# Designing a minibinder against the putative HNH nuclease YajD

A helix that mixes greasy side chains with charged ones poses a chemical problem: a partner has to cover the hydrophobic surface without stranding a charge away from water. The putative HNH nuclease YajD from Bacteroidales has such a helix near its C-terminus, where phenylalanines lie among lysines and glutamates. Here it is the target of a helical, 64-residue minibinder.

Target sequence: MKARNKQYTELLNCTRWRNLRNTYLVSQPLCERCLQQGKTTPATEVHHIQPLENYINTPERMKALAYDPSNLQALCHACHVQVHIELKSKSKKATKERNKQLTELFVKKFFT

Starting binder: SREEEFEREARRLVENAPNPAATLEKSGVLSPEERRENERTKGSKAGFLAFLRRLYARRRAAAQ

Predicted starting complex, target first:
Amino acid sequence: MKARNKQYTELLNCTRWRNLRNTYLVSQPLCERCLQQGKTTPATEVHHIQPLENYINTPERMKALAYDPSNLQALCHACHVQVHIELKSKSKKATKERNKQLTELFVKKFFT
Amino acid sequence: SREEEFEREARRLVENAPNPAATLEKSGVLSPEERRENERTKGSKAGFLAFLRRLYARRRAAAQ
């Protein structure tokens, strides 16, 4: 799930992001996923609900989502790891399904 | 252009699709000679891509 895109890295490697992340954690000091499960756990990380990696080809939208407080979620480390696993699994499943159909779609497009 | 689109998608197909030669064979769009050409690409991504290019060129020429 780590982005290798230069713009992605620059959006999160700056004072604007550091200030927003710190301010958000002050306002939401408890892990939001644990709260939904009836547990009280300190938050130590801030997660982008809509992953910025999905918007590499639309840089203006990626930037808007990077600094939009409504796209942030405070998480403990364990939940942050779990969310990352869930996103990777969903992305892998979607890619595998799409790849199974490539030849049929290609034939329809170019040879029928 | 249509040719640029074909090349991009053919490369993507060769890199990502599971067993694209077998699926192409089952599609029913290949003539008997084209099926033999397709079988000869077994185990070669470069060979299969070259075959797709020849097939596309022939079909484009036949449509004109």

Every structure and every effect on binding described here is computed, not measured. Each round tests substitutions against the reference, the best design up to that point.

## Round 1

Problem: What does Asn16Asp, at the end of the binder's first helix, do?

Solution: It comes out about level in the prediction and is not kept. Amide and carboxylate alike only graze target Asn99 and Leu102, so the new charge probably stays in water. Binder Arg12 also settles against target Leu102, with no evident benefit.

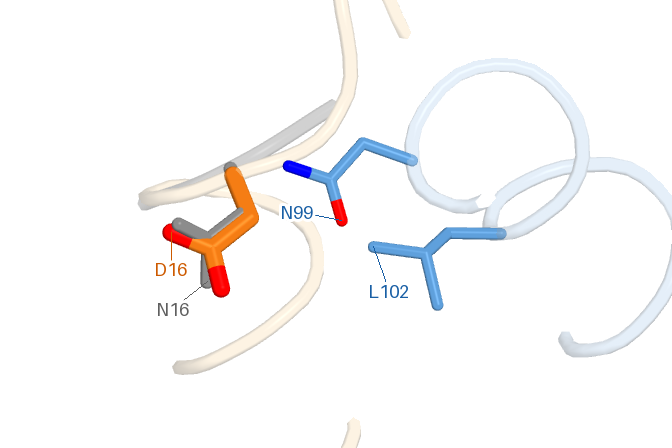
Asn16Asp beside target Asn99 and Leu102, with the old side chain gray, the new one orange and target residues blue. Only one of the repeated predictions is pictured each time, with dashes for its possible hydrogen bonds; the description keeps to bonds found in a majority of the models.

## Round 2

Problem: How does Leu55Ile, in the binder's fourth helix, fare?

Solution: The prediction is essentially unchanged, so leucine stays. Either isomer rests against target Phe111. Binder Phe6, Leu52 and Arg59 also reach that residue while binder Pro20 leaves target Thr103, but the rearrangement brings no net advantage.

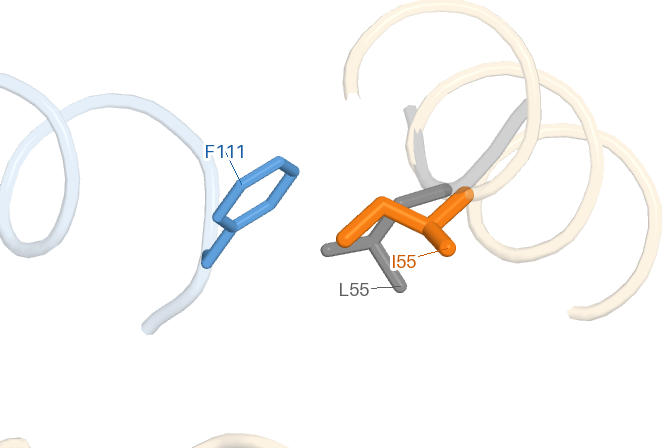
Leu55Ile with target Phe111.

## Round 3

Problem: Arg12Gln removes a positive charge from the binder's first helix. What follows?

Solution: There is neither a predicted gain nor a loss, and arginine remains. In this pose it only brushes target Leu102, and glutamine finds no lasting partner, so little seems to be at stake.

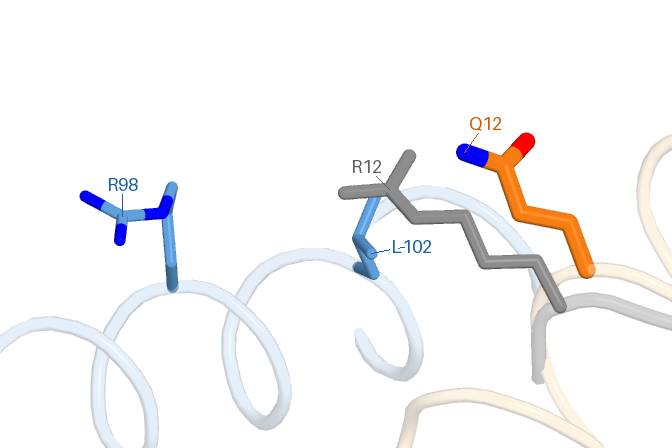
Arg12Gln with target Arg98 and Leu102.

## Round 4

Problem: Where does Asn16His leave the binder?

Solution: It roughly ties with the starting design, which remains the reference. The imidazole ring skims target Asn99 and Leu102 just as the amide does, apparently putting none of its extra surface to use.

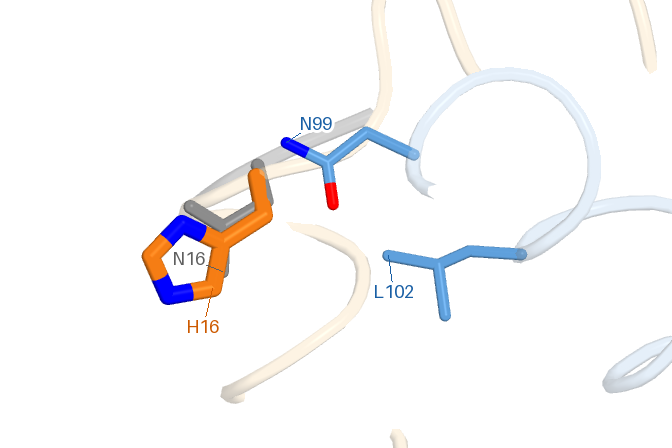
Asn16His with target Asn99 and Leu102.

## Round 5

Problem: Ala17Val/Pro20Ala alters the binder's first loop and second helix. How does the pair compare?

Solution: It comes out ahead in the prediction and becomes the reference. Binder Val17 fits against target Asn99 and Leu102, which alanine hardly reaches, while Ala20 gives up most of proline's contact with target Thr103.

Elsewhere, binder Phe6 and Leu52 meet target Phe111, binder Leu13 leaves target Leu102, and binder Pro18 leaves target Asn99 and Lys100. Valine's larger nonpolar surface may help, but neither substitution is tested alone.

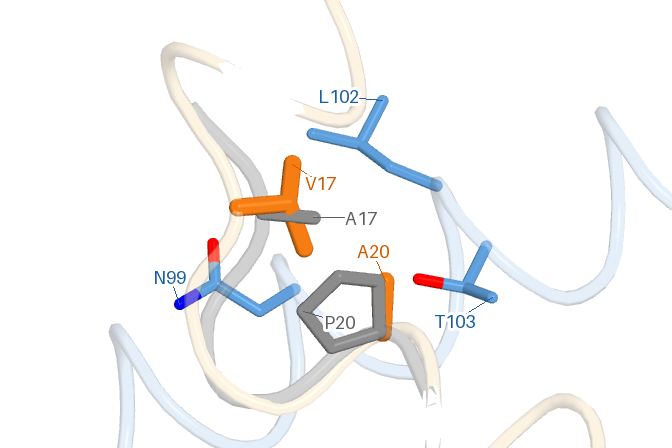
Ala17Val/Pro20Ala with target Asn99, Leu102 and Thr103, the earlier binder overlaid on the variant's pose.

## Round 6

Problem: What is the effect of Ala10Glu, midway along the binder's first helix?

Solution: The result is a predicted loss, and alanine is retained. Its methyl group lies against target Phe106, whereas the glutamate variant cannot be placed reliably. A plausible reading is that a long, charged side chain has neither room nor enough water beside that ring.

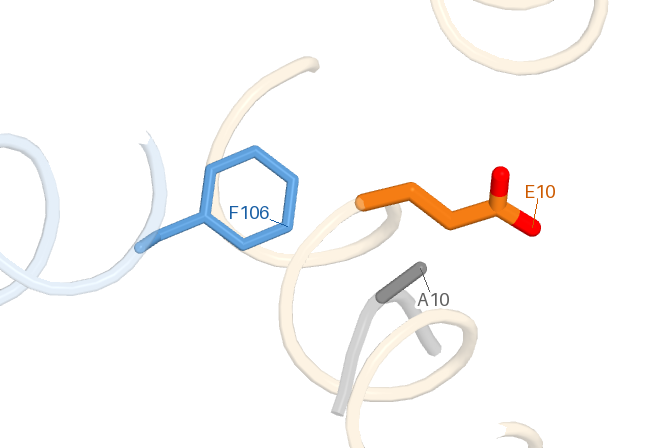
Ala10Glu with target Phe106.

## Round 7

Problem: How does the binder respond to Arg2Glu/Gly47Leu, in its first and fourth helices?

Solution: The pair gives a predicted gain, and both are carried forward. Binder Arg2 hydrogen-bonds to the backbone of target Lys109 and leans on target Phe110, while Glu2 merely grazes that ring. Binder position 47 has no stable target contact in either form.

Binder Arg59 gains a hydrogen bond to the backbone of target Phe111, and binder Val17 slips off target Leu102. These contacts do not clearly explain the gain. Both substitutions could stabilize the binder's helices, since glutamate suits a helix's N-terminal end and leucine favors helices more than glycine does.

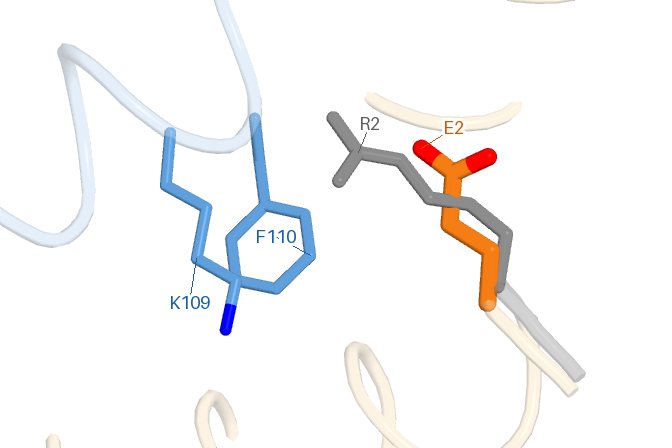
Arg2Glu with target Lys109 and Phe110.

## Round 8

Problem: What comes of Phe6Met/Ser27Arg, in the binder's first two helices?

Solution: This variant comes out behind in the prediction and is set aside. Binder Phe6 touches target Phe106, Phe110 and Phe111, but methionine keeps only Phe110. Binder Arg27 lies against target Glu104, where serine only skims target Val107, and binder Leu24 now meets that valine. Thinner aromatic packing probably outweighs these additions, although the two substitutions cannot be separated.

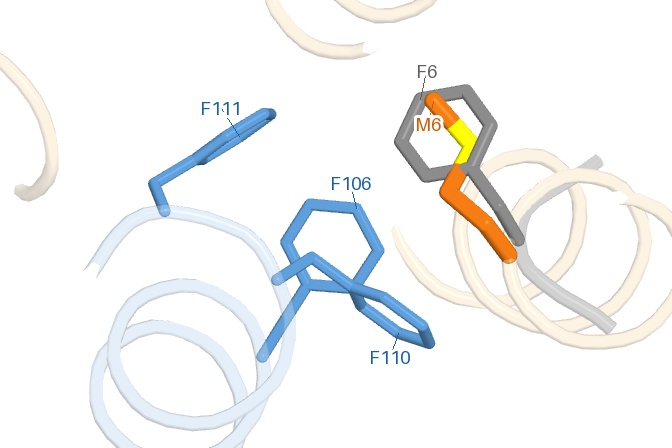
Phe6Met with target Phe106, Phe110 and Phe111.

## Round 9

Problem: Glu5Leu trades an acid for a hydrocarbon side chain in the binder's first helix. What happens?

Solution: It comes out far ahead in the prediction and is the new reference. Binder Glu5 lies along target Lys109 and forms a salt bridge with it, whereas Leu5 only brushes target Ser27 and Phe110. Binder Phe6 and Leu52 also lose target Phe111.

The likely benefit lies elsewhere. Binder Arg8 now nestles against target Tyr24 and Pro69 and hydrogen-bonds to target Ser27, engaging a second patch outside the C-terminal helix. The substitution seems to act indirectly, by favoring this broader interface.

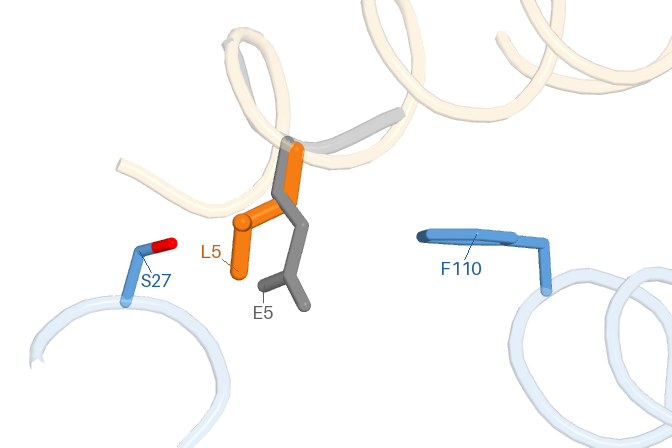
Glu5Leu with target Ser27 and Phe110, the earlier binder overlaid on the variant's pose.

## Round 10

Problem: Arg12Lys exchanges one basic binder residue for another. How does it fare?

Solution: The predicted loss is large, so arginine stays. In the current reference, binder Arg12 sits in the second patch. It forms a salt bridge with target Glu32, hydrogen-bonds to target Tyr24 and the Leu72 backbone, and rests on target Ile49 and Ser70.

Lysine keeps all these partners, so its own contacts do not explain the result, although binder Glu9 loses its packing and salt bridge with target Lys109. Arginine's flat, many-donor guanidinium group may hold the arrangement together better.

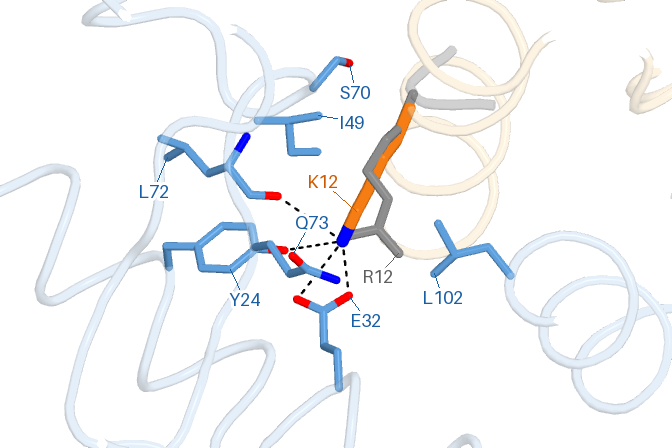
Arg12Lys with target Tyr24, Glu32, Ile49, Ser70 and Leu72.

## Round 11

Problem: What does Arg12His do at the same binder position?

Solution: It falls far behind in the prediction and is dropped. Histidine, shorter and mostly neutral, holds none of arginine's partners, and binder Arg8 lets go of target Tyr24, Ser27 and Pro69. Binder Leu5 gains target Phe110, and binder Phe6 and Leu52 regain target Phe111, without making up the difference. A position that is tolerant in round 3 now appears critical, presumably because it has a patch to grip.

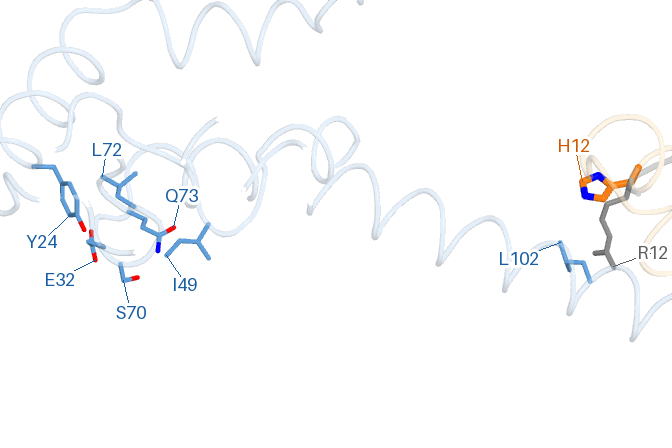
Arg12His with target Tyr24, Glu32, Ile49, Ser70 and Leu72.

## Round 12

Problem: Ala10Val/Leu55Val puts valine into the binder's first and fourth helices. With what result?

Solution: A large predicted loss leaves the reference in place. Binder positions 10 and 55 still touch target Phe106 and Phe111, respectively. Binder Leu5 and Leu24 add contacts at the target's C-terminal end, but binder Arg8 leaves the second patch. Extra bulk at position 10 may shift the helix, which would fit round 6, though the shorter side chain at 55 may also matter.

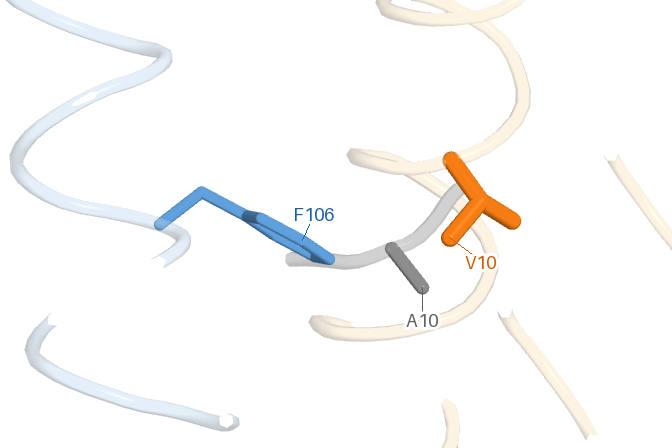
Ala10Val with target Phe106.

## Round 13

Problem: How does Thr23Glu/Tyr56Phe, in the binder's second and fourth helices, compare?

Solution: It comes out far behind in the prediction, and neither substitution is kept. Binder Glu23 retains target Thr103 and adds Lys100, while binder Phe56 covers target Phe110 and Phe111 as tyrosine does. Binder Leu5 and Leu52 gain contacts in that aromatic cluster, but binder Arg8 loses the second patch. The local contacts do not reveal which substitution is responsible.

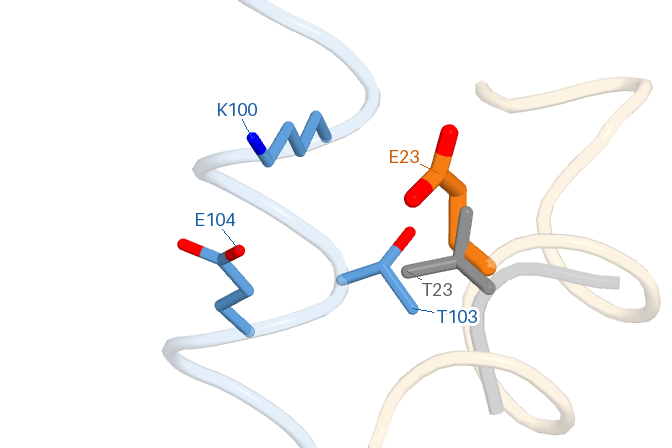
Thr23Glu with target Lys100, Thr103 and Glu104.

## Round 14

Problem: What follows from Phe6Met/Ala20Ser, in the binder's first two helices?

Solution: The pair brings a large predicted loss and is discarded. Binder Met6 keeps target Phe110 but loses Phe106, and binder Arg8 disengages. Binder Ser20 sits more snugly on target Thr103 than alanine does, and binder Leu5, Thr23 and Leu52 add contacts nearby. Together with round 8, this suggests that the ring at position 6 matters, though Phe6Met is never tested alone.

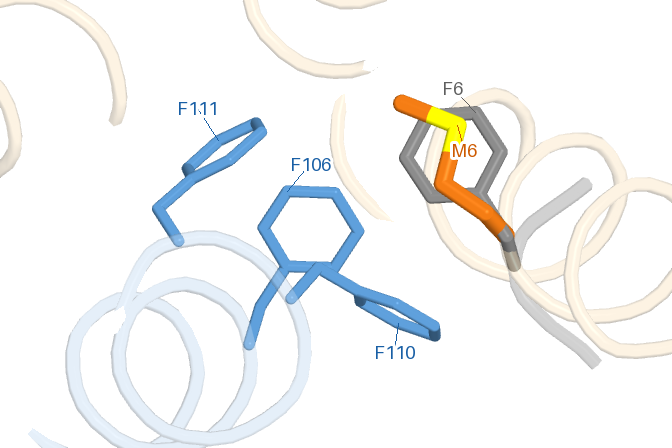
Phe6Met with target Phe106, Phe110 and Phe111.

## Round 15

Problem: Pro18Glu/Leu52Ala changes the binder's first loop and fourth helix. Where does it land?

Solution: It lands far behind in the prediction, and the reference stands. Binder Glu18 lacks even proline's light touch on target Asn99, and binder Ala52 gives up leucine's contact with target Phe106, only grazing Phe111. Binder Leu5, Phe6 and Thr23 gain contacts, but binder Arg8 comes off the second patch. A gap beside target Phe106 or a looser binder loop could be the cause.

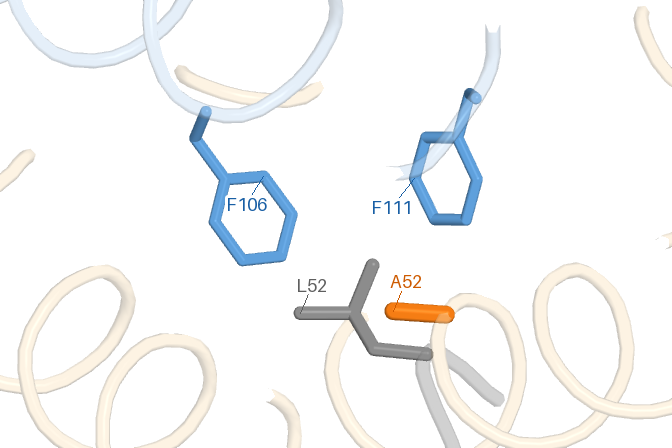
Leu52Ala with target Phe106 and Phe111.

## Round 16

Problem: What is the effect of Thr23Ile, in the binder's second helix?

Solution: It produces a large predicted loss, so threonine stays. Isoleucine keeps target Thr103 and adds Lys100, and binder Phe6 and Leu52 regain target Phe111. Binder Arg8, however, loses the second patch, which may be the real cost. The contacts at position 23 do not show why it lets go.

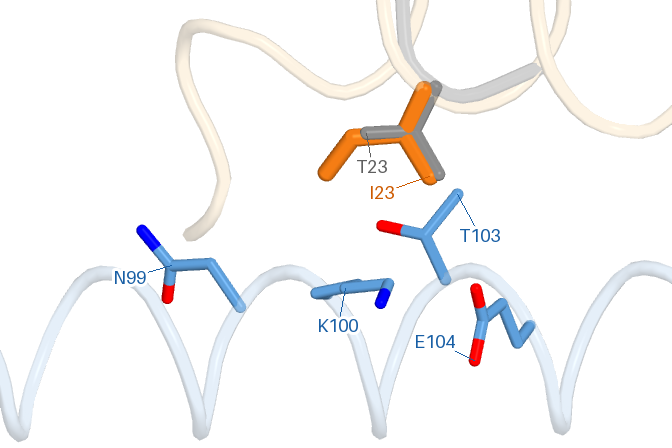
Thr23Ile with target Asn99, Lys100, Thr103 and Glu104.

## Round 17

Problem: Thr23Ile/Ser44Asp combines that substitution with one in a binder loop. How does it fare?

Solution: It comes out about even with the reference and is not adopted. Binder Ile23 again touches target Lys100 and Thr103, but this time binder Arg8 keeps its partners. Neither serine nor aspartate at binder position 44 steadily touches the target, so contacts leave the apparent compensation unexplained. Isoleucine at 23 is evidently tolerable in some settings.

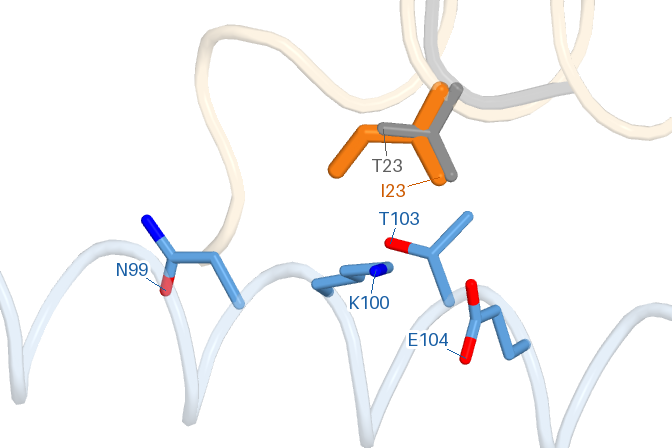
Thr23Ile with target Asn99, Lys100, Thr103 and Glu104.

## What this target wants from a binder

The best design is that of round 9, which carries Arg2Glu/Glu5Leu/Ala17Val/Pro20Ala/Gly47Leu. It comes out far ahead of the start in the prediction, and its interface is modelled with confidence.

Final binder: SEEELFEREARRLVENVPNAAATLEKSGVLSPEERRENERTKGSKALFLAFLRRLYARRRAAAQ

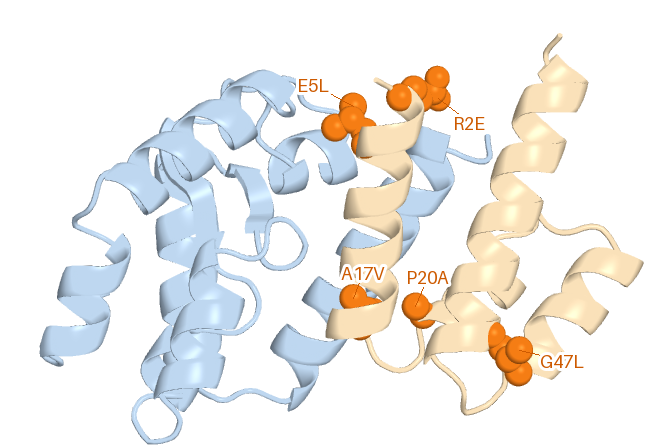
The whole final complex, with the target pale blue, the binder pale orange and side chains that differ from the start as orange spheres.

The predictions favor a binder that spans two surfaces. The first, the target's C-terminal helix and tail, calls for a mostly nonpolar cover. Binder Phe6, Ala10, Leu13 and Leu52 surround target Phe106, while binder Leu55 and Tyr56 together cover target Phe110 and Phe111. Binder Val17, Thr23 and Val29 line the helix. At the edge, binder Glu9 pairs with target Lys109, and binder Arg59 bonds to the backbone of target Phe111.

The second surface calls for hydrogen-bonding side chains. Binder Arg8 engages target Tyr24, Ser27 and Pro69, binder Arg12 pairs with target Glu32, and binder Asn16 bonds to target Gln50 and the Ser70 backbone.

The clearest predicted preferences in the binder are leucine over glutamate at 5, alanine over glutamate at 10, and arginine over lysine or histidine at 12. Paired substitutions suggest, less firmly, keeping an aromatic ring at 6, a small residue at 10 and a sizeable hydrophobe at 52. Above all, the predictions disfavor trading the second surface for more packing on the first, since every variant that releases binder Arg8 comes out far behind.